# Mutating a nanobody against a Nostocales VHL beta domain protein

The target was a von Hippel-Lindau disease tumour suppressor beta domain-containing protein from Nostocales.

Target sequence: MLKFTHFNLAIISSTWLSCTISAGVPAANAQSKQCESEFVSISRSGKIATEITFINQRNASVRLYWLDYSGQRKFYALIAPSNRITQSTYVTHPWVITDSKNNCLGVYYPDGQPRIVEIL

Starting nanobody, numbered sequentially along the chain: QVQLVESGGGSVQAGGSLRLSCAASGSTISEYRMAWFRQAPGKGREGVAVIRFGTRYGDAVKGRFTISQDNAKNTLYLQMNSLKPEDTAMYYCAAFQPYSGSGKNPYGGANAYWGQGTQVTVSS

None of these binders was made or assayed, so every structure and outcome below is a computed prediction.

## Step 1: S102K, G103T, N105Y and Y107D

These four CDR3 mutations left predicted binding about the same, and the starting design remained the incumbent. The binder's Tyr107 had rested against target Ser37, Val40, Ser41 and Tyr109. Asp107 instead met target Tyr108, hydrogen-bonded to the Tyr109 backbone and formed a salt bridge with Arg115. Those gains may have offset losses such as the hydrogen bond from binder Asn105 to target Ser37. Neither Lys102 nor Thr103 engaged the target consistently.

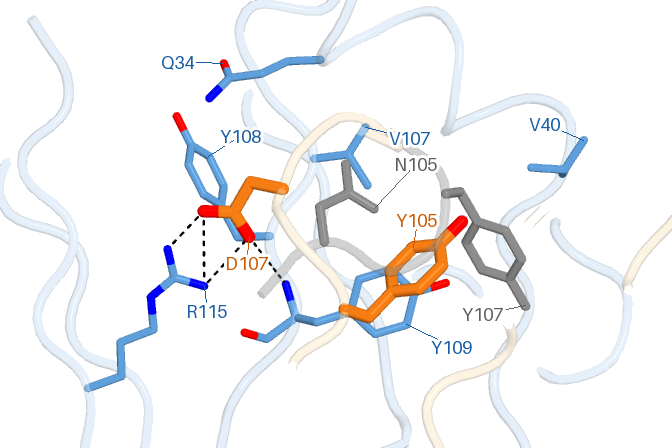
Y107D and N105Y near target Val40, Tyr108, Tyr109 and Arg115, with the old binder overlaid on the new pose; old side chains are gray, new ones orange and target residues blue. Only one of the repeated predictions is pictured each time, with dashes for its possible hydrogen bonds; only those that persist from model to model count as bonds in the text.

## Step 2: F53Q and G103N

F53Q in CDR2 and G103N in CDR3 were predicted to be tolerated, with no gain over the incumbent. Both positions had only skimmed the target. Now Gln53 lay against target Arg44 and Asn103 against target Asp111, but the binder's Tyr99 lost its backbone hydrogen bond to Arg44 and its contact with Thr92, suggesting an even trade.

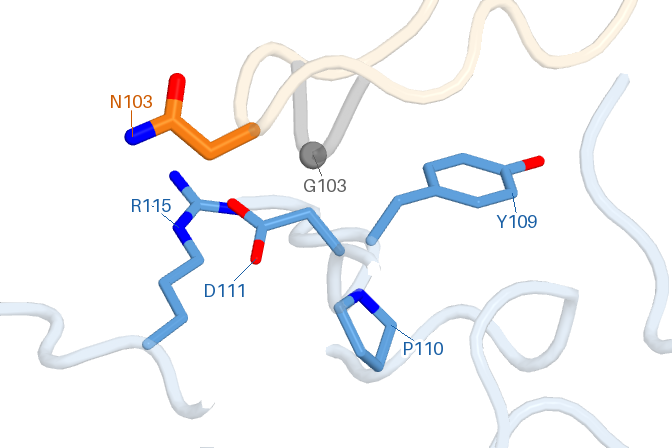
G103N beside target Tyr109, Pro110, Asp111 and Arg115.

## Step 3: Y57R and F96A

Predicted binding was far weaker with Y57R in CDR2 and F96A in CDR3, and both were discarded. The variant could not be placed reliably on the target. In the incumbent, Phe96 covered target Val40, while Tyr57 only grazed target Phe39. Removing the ring from a hydrophobic contact is a plausible cause, though the new arginine may have contributed.

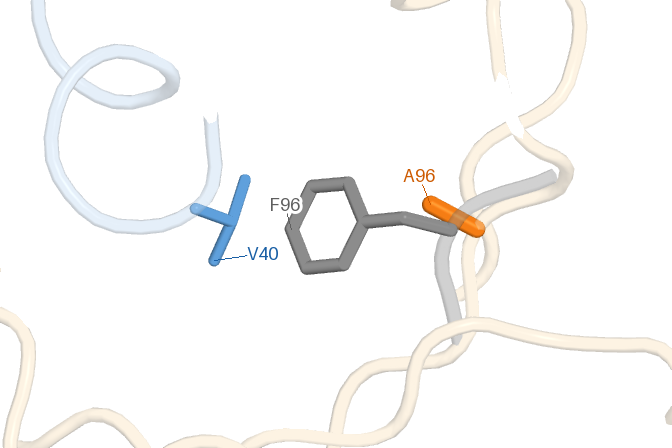
F96A near target Val40, with the variant overlaid on the earlier pose.

## Step 4: V50L and N105D

V50L in CDR2 with N105D in CDR3 ranked worse, so the incumbent stayed. Leu50 touched target Phe39 and Val40 as valine had, but the binder moved and its Arg33 lost side-chain packing with Val40. Asp105 kept neither the asparagine's hydrogen bond to target Ser37 nor its contact with Tyr109. Either extra bulk at 50 or negative charge at 105 could have been responsible.

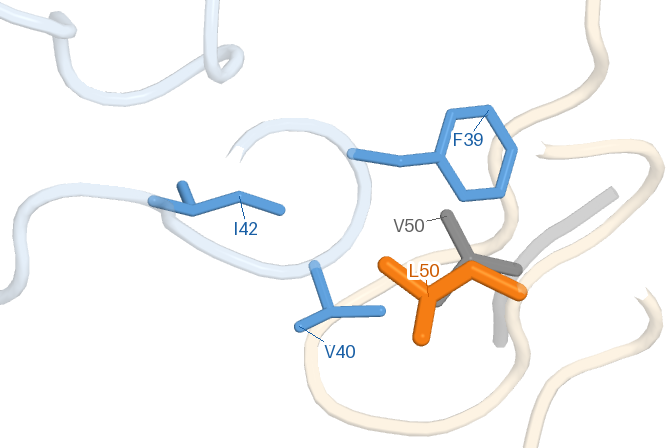
V50L beside target Phe39, Val40 and Ile42.

## Step 5: A35Y and R56Y

A35Y in CDR1 and R56Y in CDR2 were predicted to destabilize the complex severely and were dropped. No dependable model of the complex emerged. The binder's Arg56 had lain along target Phe39 and hydrogen-bonded to its backbone, which a rigid tyrosine might not reproduce. Ala35 sat just within reach of target Val40, where a large ring might not fit.

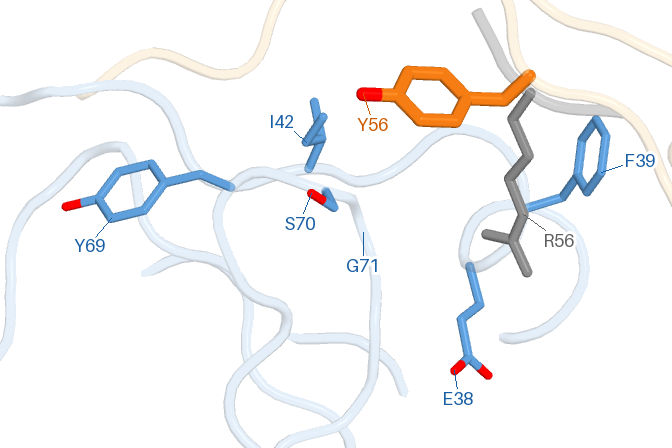
R56Y near target Glu38, Phe39 and Gly71, with the variant overlaid on the earlier pose.

## Step 6: G103I and Y107P

Predicted affinity was lower with G103I and Y107P in CDR3, and neither was kept. Pro107 retained target Tyr109 but gave up the tyrosine's contacts with Ser37, Val40 and Ser41, while Ile103 merely brushed target Asp111. The binder also shifted. Unlike the aspartate in step 1, proline offered no polar bonds in exchange, and both mutations may have restricted the loop's backbone.

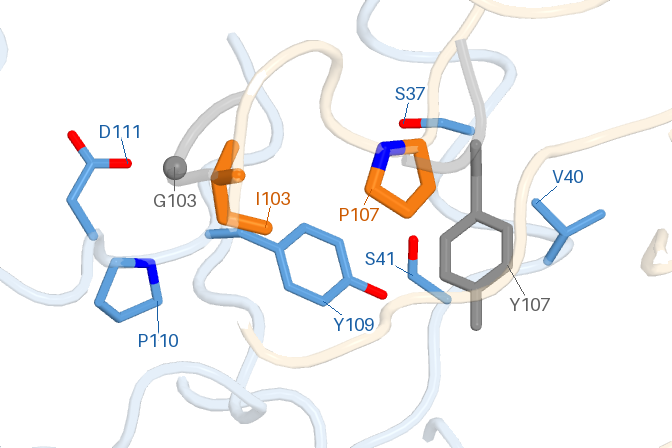
Y107P and G103I near target Ser37, Val40, Ser41, Tyr109 and Asp111.

## Step 7: R52N and N105Y

R52N in CDR2 with N105Y in CDR3 ranked better and became the incumbent. The contacts did not explain why. Position 52 had no consistent target partner before or after, and Tyr105 lost the asparagine's interactions with target Ser37 and Tyr109.

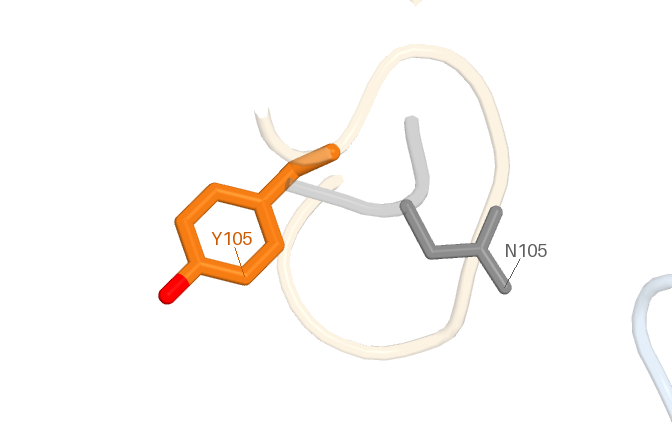
N105Y, with the old binder overlaid on the new pose and no target residue near enough to draw.

## Step 8: P98D and P106Y

Replacing two CDR3 prolines through P98D and P106Y made little difference to predicted affinity, and the incumbent was retained. Asp98 turned a glancing contact with target Arg44 into a salt bridge. Tyr106 lost the proline's contact with target Tyr109, although binder Tyr105 reached that ring as the nanobody moved. The gains and losses may have cancelled.

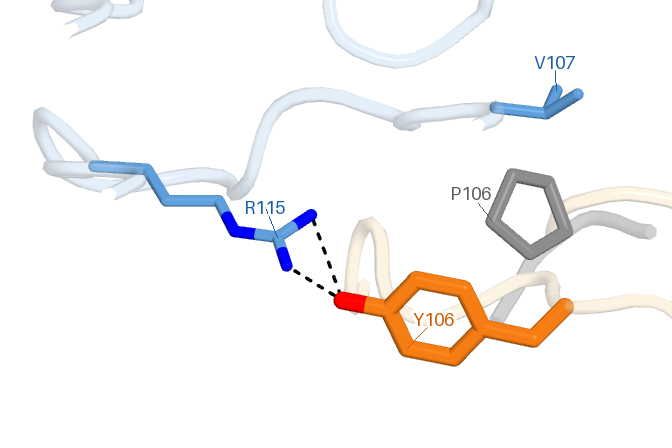
P106Y near target Val107 and Arg115, with the old binder overlaid on the new pose.

## Step 9: R33Y, F53Y, S100T and A110L

Predicted binding was stronger with R33Y, F53Y, S100T and A110L, and all four entered the incumbent. In CDR1, Tyr33 lay against target Ile42, giving up the arginine's hydrogen bond to the Val40 backbone. With the binder repositioned, its Asn52 bonded to that backbone instead. Tyr53 in CDR2 settled against target Ile42 and Arg44.

In CDR3, Leu110 reached target Ser37 and Tyr109, which alanine had not, while Thr100 only grazed target Thr92. Broader coverage of nonpolar surface probably helped, but no single mutation could be credited.

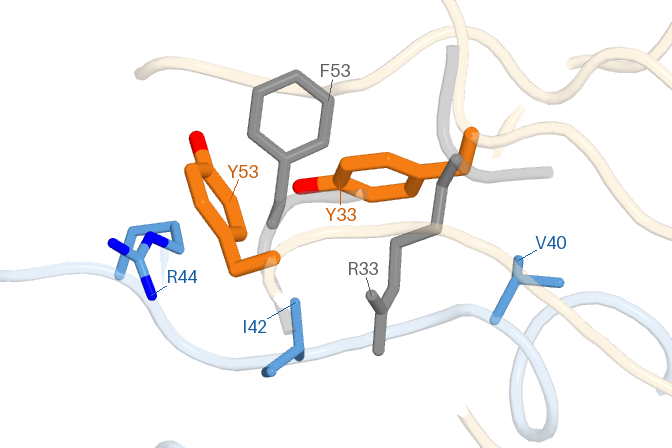
R33Y and F53Y beside target Val40, Ile42 and Arg44.

## Step 10: Y99F and Y107D

Y99F and Y107D in CDR3 ranked level with the incumbent and were not adopted. Phe99 kept target Tyr109 and added Val91, suggesting that the ring mattered more than the hydroxyl. Tyr107 had by now moved against target Arg115, but Asp107 only brushed target Gln34 and did not repeat the salt bridge of step 1.

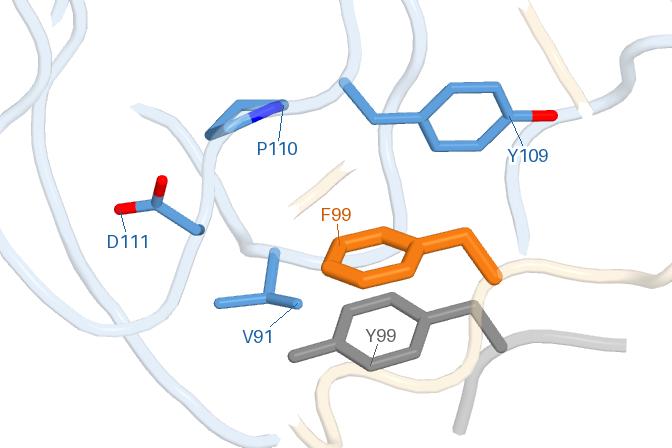
Y99F beside target Val91, Tyr109, Pro110 and Asp111.

## Step 11: G109L and L110V

The CDR3 pair G109L and L110V was predicted to be damaging and was set aside. Val110 lost the leucine's contacts with target Ser37 and Tyr109, perhaps because it was too short, and Leu109 added only a faint touch on Ser37. As the binder shifted, its Phe96 left target Ser37 and its Pro106 left target Tyr109.

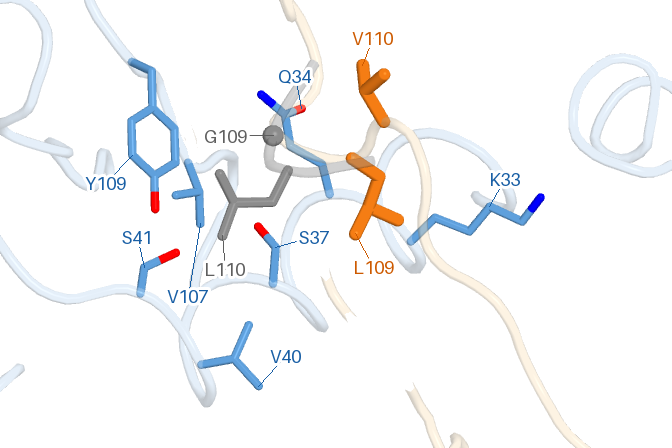
G109L and L110V near target Gln34, Ser37, Val107 and Tyr109.

## Step 12: N52L, R56T, G101Y and G109T

With N52L, R56T, G101Y and G109T, predicted affinity was much lower, and the incumbent stood. In CDR2, Leu52 touched target Val40 and Ile42 but could not make the asparagine's hydrogen bond. Thr56 lost the arginine's bonds to the backbones of target Phe39 and Gly71. In CDR3, Tyr101 gained target Ile48, Val91 and Gly112, and Thr109 gained Gln34. The added packing apparently could not repay the lost hydrogen bonds.

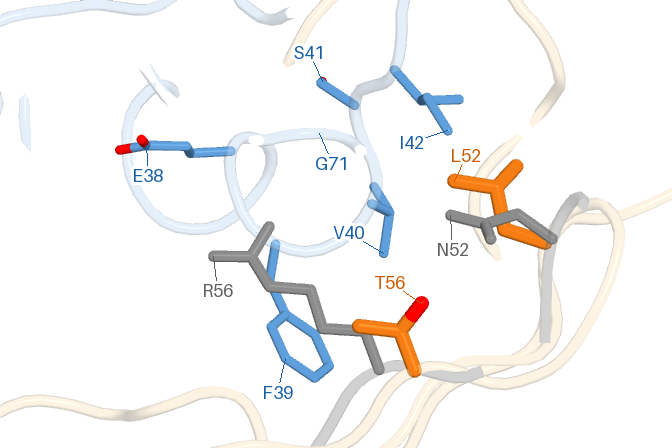
N52L and R56T near target Phe39, Val40, Ile42 and Gly71.

## Step 13: Y33I, N52L, G108P and L110I

The combination of Y33I, N52L, G108P and L110I ranked worse and was not carried forward. The binder adopted a different pose. Ile33 lost the tyrosine's contact with target Ile42, and Leu52 again lacked the bond to the Val40 backbone. Pro108 now met target Val40, Ser41 and Tyr109, while Ile110 moved to Gln34. So broad a rearrangement could not be traced to one mutation.

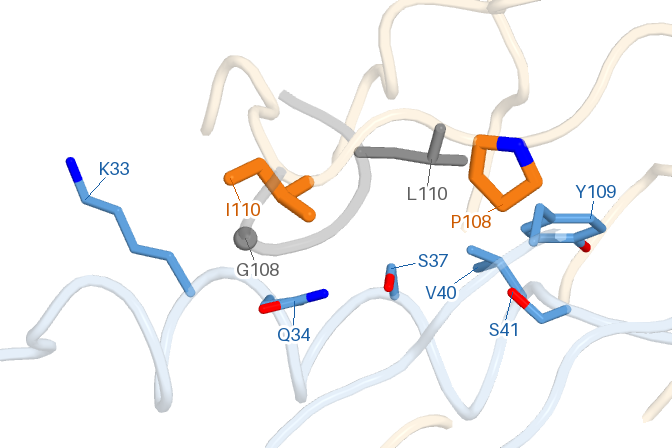
L110I and G108P near target Gln34, Val40, Ser41 and Tyr109, with the old binder overlaid on the new pose.

## Step 14: R56M, F96L, Y105R and L110A

R56M, F96L, Y105R and L110A were together predicted to be highly damaging, leaving the incumbent in place. The binding mode was too uncertain to yield new contacts. Methionine lacks the donors with which binder Arg56 had bonded to target Phe39 and Gly71. The CDR3 mutations replaced Phe96, Leu110 and Tyr105, which between them had covered target Ser37, Val40, Tyr109 and Asp111. Several supports were probably lost at once.

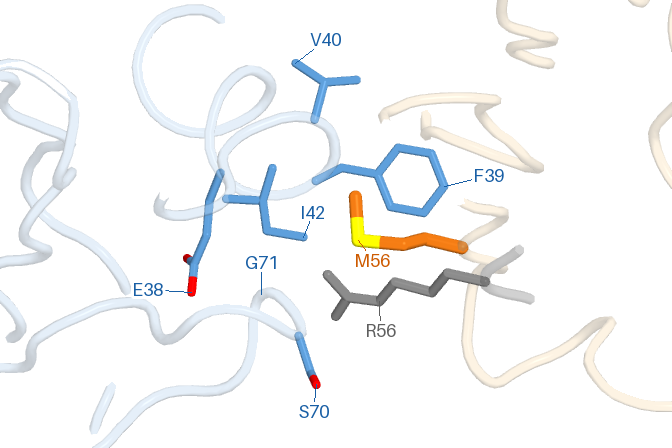
R56M near target Glu38, Phe39, Val40 and Gly71.

## Step 15: R56K and Y105I

R56K in CDR2 and Y105I in CDR3 were predicted to be advantageous, giving a new incumbent. Lys56 preserved the hydrogen bonds to the backbones of target Phe39 and Gly71 and still lay along Phe39. Like arginine, lysine carries a positive donor on a long chain, well suited to backbone carbonyls. Ile105 touched target Asp111 as tyrosine had, so the unchanged partners left the gain unexplained.

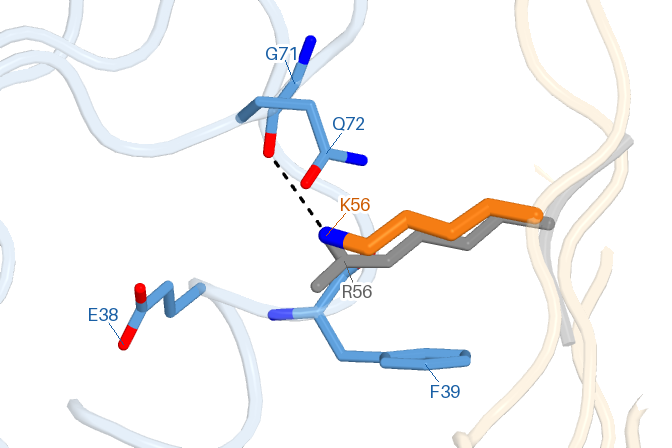
R56K beside target Glu38, Phe39, Gly71 and Gln72.

## Step 16: I105A and L110I

Predicted binding was essentially unchanged by I105A and L110I in CDR3, and the incumbent was kept. Ala105 stayed on target Asp111, adding a backbone hydrogen bond to it and a contact with Tyr109. Ile110 kept the leucine's backbone bond to target Ser37 and its contact with Tyr109, and reached Val40. Binder Tyr107, however, lost its hydrogen bonds to target Gln34 and Asp111, perhaps offsetting the gains.

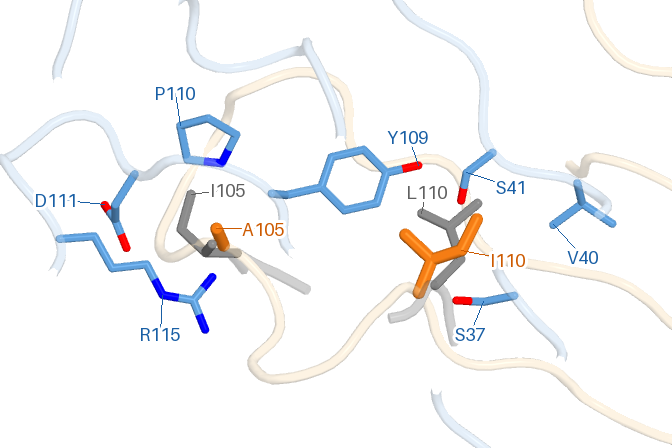
L110I and I105A near target Ser37, Val40, Tyr109 and Asp111.

## Step 17: Y99I and G101A

Y99I and G101A in CDR3 gave weaker predicted binding and were dropped. Ile99 held target Tyr109 but lost Val91, whereas tyrosine and phenylalanine could span both. Ala101, like glycine, only skimmed target Ile48 and Val91. Binder Tyr107 also lost its interactions with target Asp111 and Arg115, suggesting that the disturbance spread along the loop.

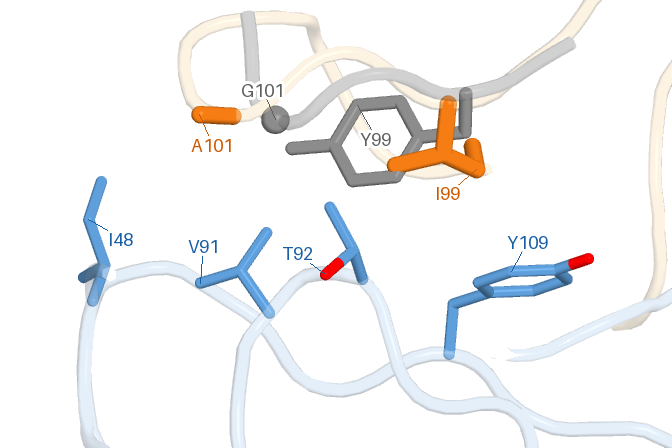
Y99I and G101A near target Ile48, Val91, Thr92 and Tyr109.

## Step 18: P106F and L110F

P106F and L110F in CDR3 ranked far worse, and the incumbent remained. Phe106 only grazed target Tyr109, and Phe110 lost the leucine's contacts with target Ser37 and Tyr109. The binder's Ile105 and Tyr107 also let go of target Asp111. Because an aromatic ring at 106 was tolerated in step 8, bulk at 110 was the likelier problem, though that earlier design differed elsewhere.

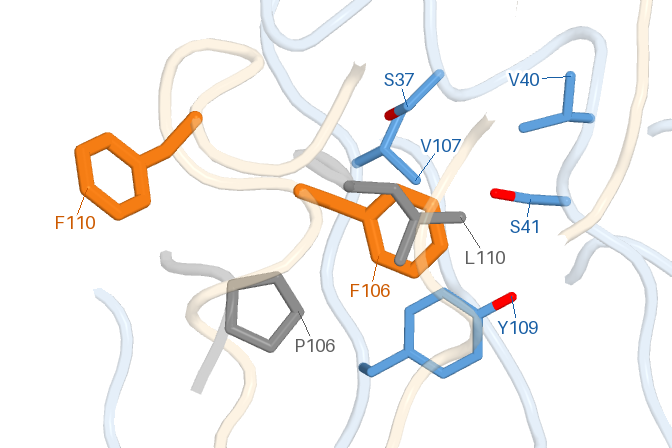
L110F and P106F near target Ser37, Val40 and Tyr109, with the old binder overlaid on the new pose.

## The final design

The best design came from step 15. It carried R33Y, R52N, F53Y, R56K, S100T, N105I and A110L, ranked far better than the start and had a confidently predicted interface.

Final sequence: QVQLVESGGGSVQAGGSLRLSCAASGSTISEYYMAWFRQAPGKGREGVAVINYGTKYGDAVKGRFTISQDNAKNTLYLQMNSLKPEDTAMYYCAAFQPYTGSGKIPYGGLNAYWGQGTQVTVSS

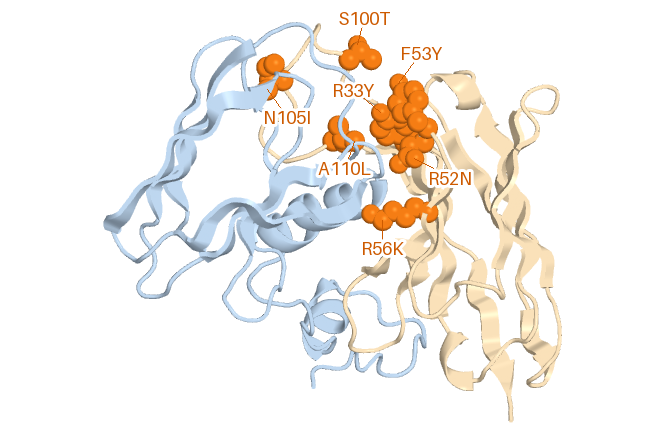
The final complex, with the target pale blue, the binder pale orange and side chains that differ from the start as orange spheres.

## What the predictions favor against this target

The predictions favor nonpolar cover for the target's helical Phe39 and Val40, supplied by binder Phe37, Val50 and Phe96, with Tyr33 and Tyr53 on the adjacent target Ile42. They also favor hydrogen-bond donors for the backbone there: binder Asn52 for target Val40, and lysine or arginine at 56 for target Phe39 and Gly71. Framework Arg45 paired with target Glu36, flanked by binder Trp114, although neither binder residue was varied.

Around target Tyr109, the models prefer an aromatic ring at binder position 99 that can also reach target Val91, and a medium aliphatic side chain at 110, either leucine or, in one setting, isoleucine. Binder Ile105, Pro106 and Tyr107 completed this patch, but each could be replaced in some combination without predicted loss.

The changes to avoid are a smaller side chain at binder position 96, an uncharged one at 56, leucine at 52, and a small or aromatic replacement for Leu110. Each accompanied weaker predicted binding, but always alongside other mutations, so these remain inferences.